How can one small protein cover an oily surface and also satisfy the charges beside it? That is the problem at this site on an HTH arsR-type domain-containing protein, where helices present aromatic and aliphatic side chains next to a cluster of arginines and glutamates.

Target sequence: MTSTDPFAAIADPHRRHLLEELRRAPRTVGELAEGLPISRPAVSQHLKALLDCNLVVVNVAGTRRIYSVNNSGFDRLNLWLDQFWS

Starting minibinder, 86 residues long: MKLYFLAKEVLSEEEAKKEIKEFLKKGYEIRKSKSANMATLSKKGSSKPKVVLLNLGDTLMIFRKDGPKYFNMSQEKFEEIIKELQ

Predicted structure:
Amino acid sequence: MTSTDPFAAIADPHRRHLLEELRRAPRTVGELAEGLPISRPAVSQHLKALLDCNLVVVNVAGTRRIYSVNNSGFDRLNLWLDQFWS
Amino acid sequence: MKLYFLAKEVLSEEEAKKEIKEFLKKGYEIRKSKSANMATLSKKGSSKPKVVLLNLGDTLMIFRKDGPKYFNMSQEKFEEIIKELQ
Repeated sequence: MTSTDPFAAIADPHRRHLLEELRRAPRTVGELAEGLPISRPAVSQHLKALLDCNLVVVNVAGTRRIYSVNNSGFDRLNLWLDQFWS
Repeated sequence: MKLYFLAKEVLSEEEAKKEIKEFLKKGYEIRKSKSANMATLSKKGSSKPKVVLLNLGDTLMIFRKDGPKYFNMSQEKFEEIIKELQ
């Protein structure tokens, strides 16, 4: 999978907002869309980008898709940055 | 938790140039990267950079030990600023 750069994913302010909300609690797309001036399909597209980068995970509970932050996904970003500083 | 990646504020292009200039005043040097969308700032005599500049999605990310800052910045303008300030 060559498609998704997690640095490109966090460059977008809407995606950073979604990550901040998901850090506070797991949430559905509908709950996340309530906090942004963009459509529910646009929120879903942002979440897909974050999912493809492993920055979030989704848990399917019946008909609900519940997103949360993937803490270990950020380890790769931190390790990449670690090569540049002490 | 990798919370420092979640900063939401997006600052202006002029604030980005000012931020880089402040590092230069402190004795940092701009070092080119293989990628045109990346540069680093390191103090003279140091083998390791202390600051990473990464431009993606019309956003400049300046990664520092106390957390990233995000700035509006086109790729063209980023390259111009790096050339000018080098």

All structures and outcomes here are computed rather than measured, with each effect judged by comparing predicted interfaces. Every mutant is made from the best design so far, called the reference, and ranked against it. Substitutions are always in the binder.

## Mutant 1

What happens when Val52, on strand 3, goes to Ala and Tyr70, on strand 5, to Lys?

Prediction: The mutant ranks far lower than the start, with no reliable bound structure. Val52 normally rests on target Trp80 and Phe84, and Tyr70 on target Arg16. Alanine may leave a cavity and lysine may repel the arginine, but this pair cannot separate the two.

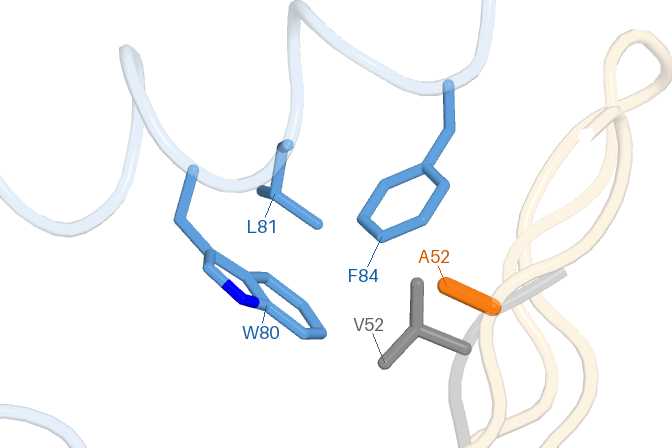
Val52 to Ala near target Trp80, Leu81 and Phe84, with the old side chain gray, the new one orange and the target blue. These views use one predicted model apiece and draw its polar contacts as dashes; the discussion ignores those that don't recur across predictions.

## Mutant 2

How does the binder fare with Lys8 to Arg in the N-terminal loop and Met38 to Leu on strand 2?

Prediction: Predicted binding is improved, and both substitutions enter the reference. Like the lysine, Arg8 lies against target His17 and near the positive Arg24, but it adds packing with target Glu20 and a salt bridge to Glu21. Leu38 keeps methionine's contact with target Trp80 and loses Phe84. The salt bridge is a plausible cause, though neither substitution is tested alone.

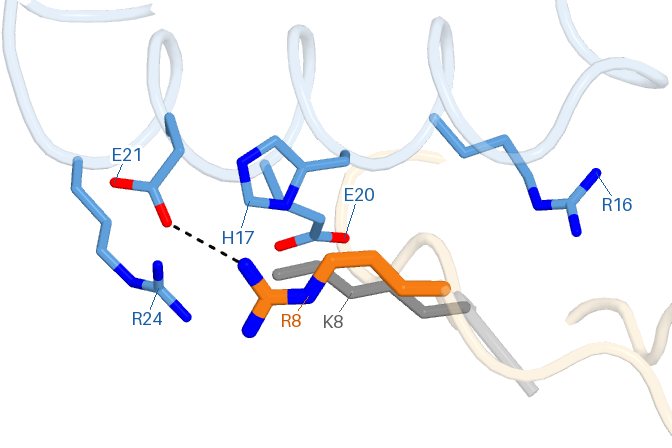
Lys8 to Arg among target His17, Glu20, Glu21 and Arg24.

## Mutant 3

Does Phe5 to His, in the same loop, make a difference?

Prediction: Modelled binding is essentially unchanged, so the reference stays. Phe5 only grazes target Glu20 in the reference, and histidine grazes Glu20 and Arg23. Such a lightly engaged position seems to accept either ring.

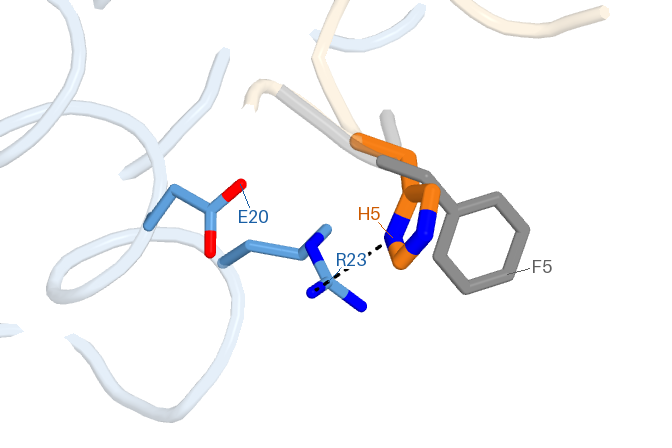
Phe5 to His beside target Glu20 and Arg23.

## Mutant 4

What about Val51 to Phe on strand 3, together with Phe63 to Leu on strand 4?

Prediction: Expected binding is sharply reduced, and no dependable complex emerges. In the reference, Val51 hardly reaches target Trp85, while Phe63 sits against target Phe7, Leu81 and Trp85. Added bulk at 51 could disturb the sheet, or the smaller residue at 63 could loosen the packing.

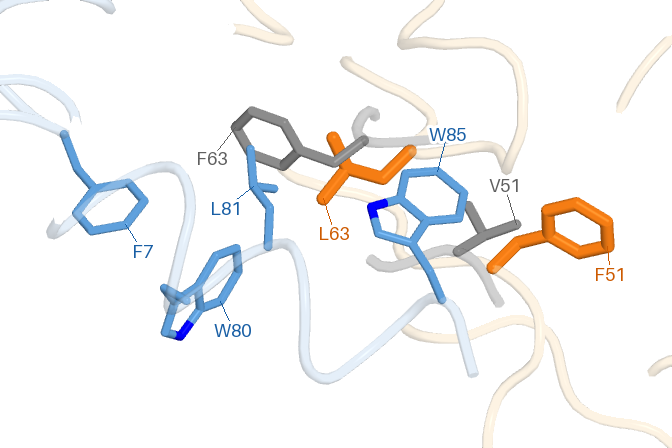
Val51 to Phe and Phe63 to Leu with target Phe7, Trp80, Leu81 and Trp85.

## Mutant 5

How do two loop substitutions, Leu6 to His and Lys48 to Tyr, turn out?

Prediction: Together they rank far lower, leaving the binder's placement uncertain. Leu6 only brushes target Glu20 in the reference, and Lys48 leans on target Ser86. These modest contacts do not explain so large a loss.

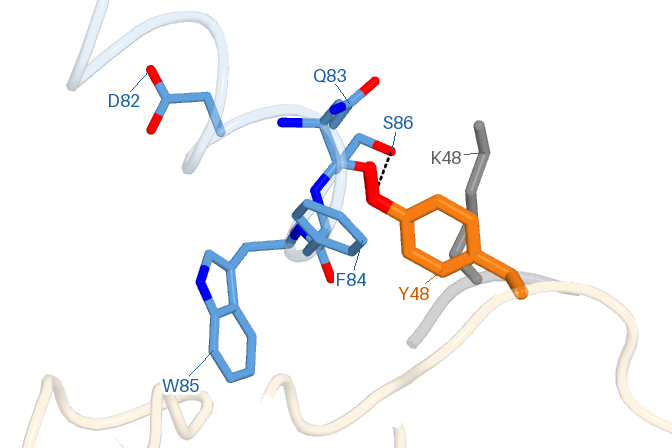
Lys48 to Tyr near target Phe84, Trp85 and Ser86.

## Mutant 6

What if Phe63 to Leu is paired with Leu56 to His on strand 3?

Prediction: The rank is about the same, and neither substitution is kept. His56 retains leucine's packing against target Phe7 and Ala8 and adds a hydrogen bond to target Asp5. Leu63 holds target Leu81 but gives up Phe7 and Trp85. A gain may offset a loss here. Alternatively, Leu63 may be harmless, which would implicate Phe51 in mutant 4.

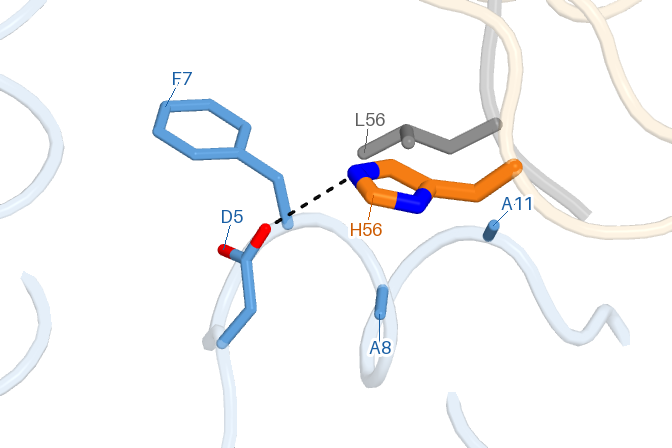
Leu56 to His with target Asp5, Phe7, Ala8 and Ala11.

## Mutant 7

What does Phe5 to Ala do?

Prediction: It reduces predicted binding. Alanine makes only glancing contact with target Glu20 and Arg23, just as histidine does, so the contacts offer no explanation. A ring at this position may help shape the loop in a way that a methyl group cannot.

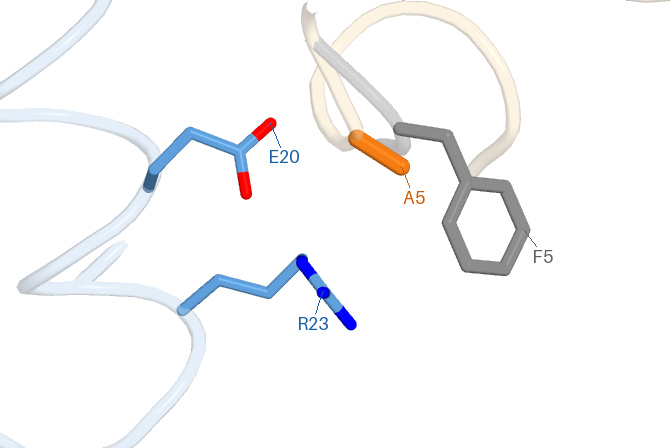
Phe5 to Ala beside target Glu20 and Arg23.

## Mutant 8

Where does the design land with Leu3 to Phe and Arg64 to Ser, both in loops?

Prediction: It ranks far below the reference and has no trustworthy docked arrangement. Leu3 ordinarily meets target Phe74, while Arg64 just skims target Trp85. The larger ring might not fit, or the arginine might support the binder's own fold.

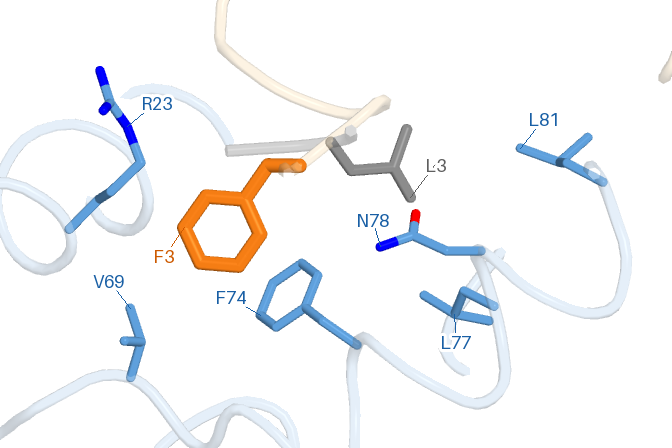
Leu3 to Phe near target Arg23, Phe74, Leu77 and Leu81.

## Mutant 9

What follows from Tyr4 to Val in the N-terminal loop and Val52 to Met on strand 3?

Prediction: Computed binding is greatly reduced, with no settled position for the binder. In the reference, Tyr4 lies against target Arg23 and Phe74, and Val52 nestles among target Trp80, Leu81, Phe84 and Trp85. Valine may be too short to replace the tyrosine, or methionine too long for a space that suits a compact, branched residue.

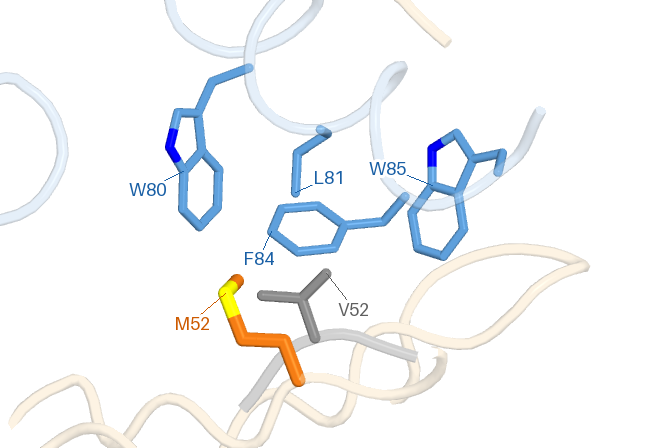
Val52 to Met among target Trp80, Leu81, Phe84 and Trp85.

## Mutant 10

What is the effect of Lys48 to Ser with Tyr70 to Glu?

Prediction: This mutant ranks far lower, and its complex cannot be modelled with confidence. The original residues touch target Ser86 and Arg16, respectively. Glutamate might seem a natural partner for arginine, but it lacks the flat face that a ring offers for packing. The loss of Lys48, also replaced in mutant 5, could matter too.

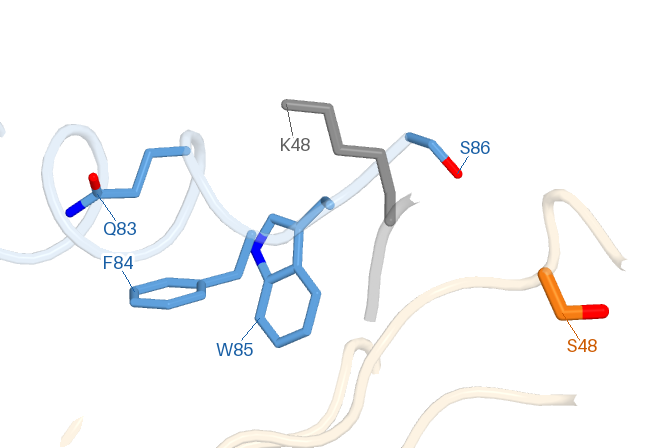
Lys48 to Ser, laid onto the reference structure, near target Phe84, Trp85 and Ser86.

## Mutant 11

How does Arg8 to Asn combine with Tyr70 to Lys?

Prediction: Predicted binding is strongly reduced, and no clear binding mode remains. Short, neutral asparagine cannot reproduce the salt bridge from Arg8 to target Glu21, and lysine removes the ring beside target Arg16. Either could contribute.

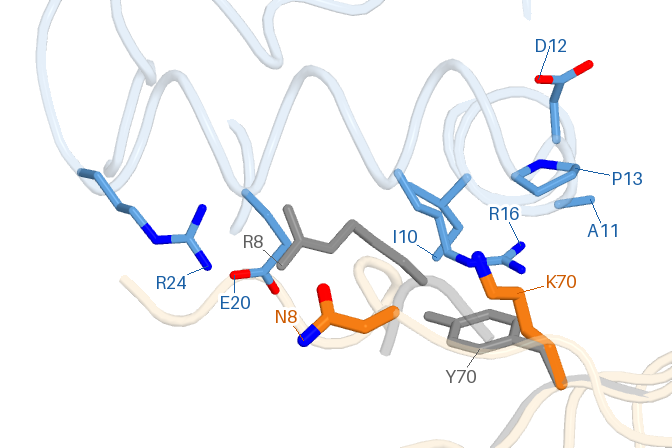
Arg8 to Asn and Tyr70 to Lys, laid onto the reference structure, with target Ile10, Arg16, Glu20 and Arg24.

## Mutant 12

What comes of Thr59 to Ser, on strand 4?

Prediction: The mutant ranks lower. Thr59 packs against target Ala11 and hydrogen bonds to its backbone, whereas serine scarcely touches it. Both carry a hydroxyl, so threonine's methyl group probably supplies packing and helps aim the bond.

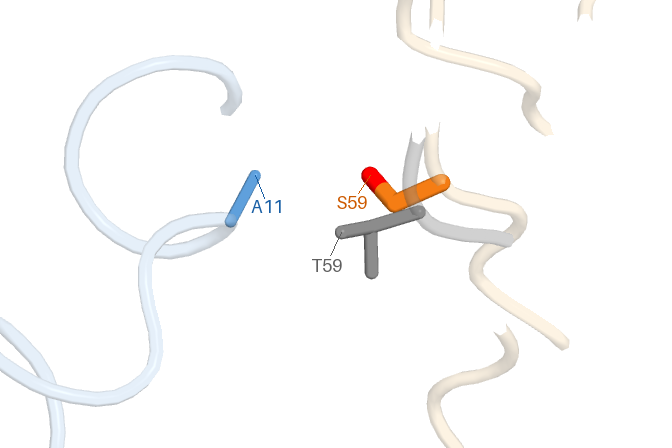
Thr59 to Ser beside target Ala11.

## Mutant 13

And Tyr70 to Lys on its own?

Prediction: Modelled binding is greatly reduced, with no convincing complex. A flexible positive side chain replaces the ring that lies against target Arg16, so lost packing and charge repulsion are likely causes. This substitution could by itself account for mutants 1 and 11, which leaves the effects of Ala52 and Asn8 unknown.

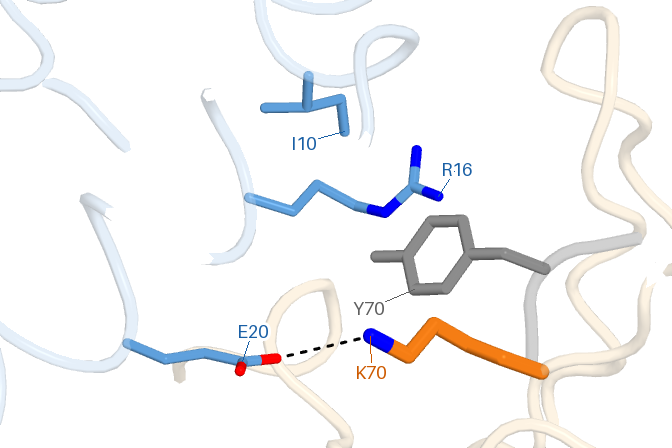
Tyr70 to Lys near target Ile10, Arg16 and Glu20.

## Mutant 14

How do Phe5 to Asp and Thr59 to Leu perform together?

Prediction: They rank far lower, and the bound structure is unresolved. Aspartate would bring a negative charge near target Glu20, and leucine has no hydroxyl for the backbone of target Ala11. Both are plausible costs.

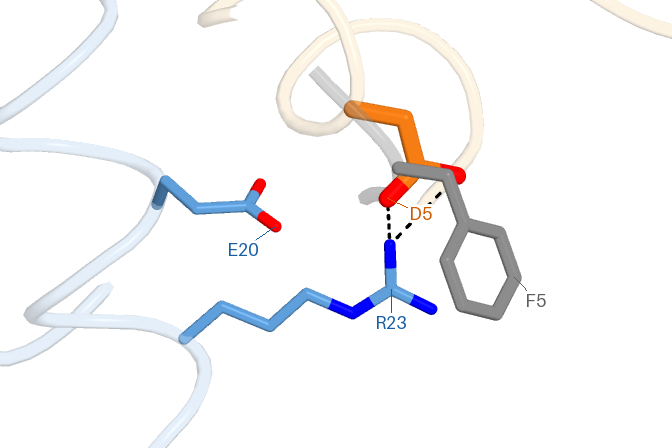
Phe5 to Asp beside target Glu20 and Arg23.

## Mutant 15

What happens with Val10 to Asn, in the N-terminal loop?

Prediction: Predicted binding is greatly improved, making this the new reference. Valine rests on target Pro13, while asparagine instead hydrogen bonds to target Arg16. Binder Leu6 also gains packing against that arginine. An amide oxygen is a good acceptor for arginine, and the bond may anchor the loop along this polar stretch.

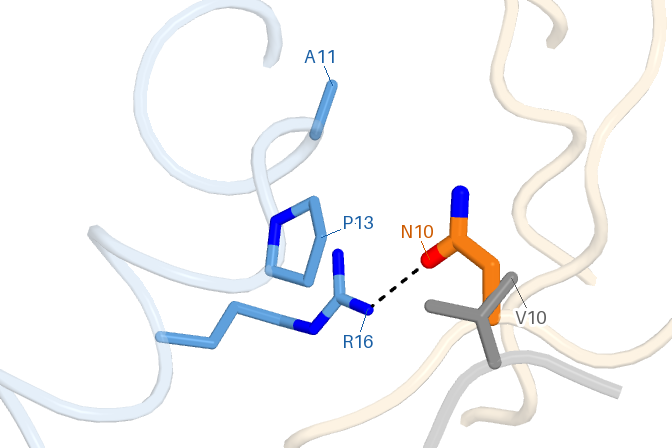
Val10 to Asn with target Ala11, Pro13 and Arg16.

## Mutant 16

What does Phe5 to His do alongside Tyr70 to Phe?

Prediction: The mutant ranks higher, and both substitutions are carried forward. His5, like phenylalanine, only brushes target Glu20. Phe70 keeps the contact with target Arg16 and adds target Ile10, perhaps because a ring without a hydroxyl settles more easily against that oily side chain. Since Phe5 to His alone is neutral on an earlier reference, Phe70 is the likelier source of the gain.

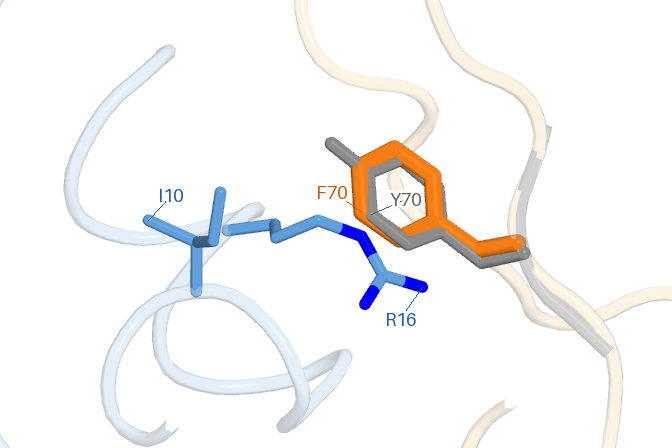
Tyr70 to Phe beside target Ile10 and Arg16.

## What the target wants

The best design overall is mutant 16, which ranks far higher than the start. It carries Phe5 to His, Lys8 to Arg, Val10 to Asn, Met38 to Leu and Tyr70 to Phe.

Final sequence: MKLYHLARENLSEEEAKKEIKEFLKKGYEIRKSKSANLATLSKKGSSKPKVVLLNLGDTLMIFRKDGPKFFNMSQEKFEEIIKELQ

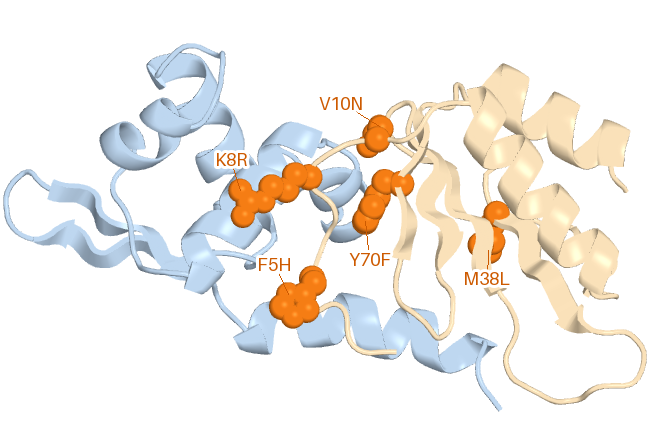
The final complex, with the target pale blue, the binder pale orange and the side chains that differ from the start as orange spheres.

The predictions favor a hydrophobic sheet over the target's oily surface. Binder Leu38 and Val52 cover target Trp80 and Phe84, while binder Leu54, Leu56, Met61 and Phe63 surround target Phe7. At position 59, threonine is preferred to serine for bonding to the backbone of target Ala11.

Along the charged stretch, they favor specific partners. Target Arg16 is best served by a hydrogen-bonding asparagine at binder position 10 and an aromatic ring at 70, where phenylalanine also reaches target Ile10. Arginine at binder position 8 pairs with target Glu21, and position 5 accepts either phenylalanine or histidine.

The clearest things to avoid are lysine at 70, serine at 59 and alanine at 5, each of which reduces predicted binding alone. Extra bulk at 3, 51 or 52, acidic residues at 5 or 70, and replacement of Lys48 also call for caution, though that evidence comes only from paired substitutions.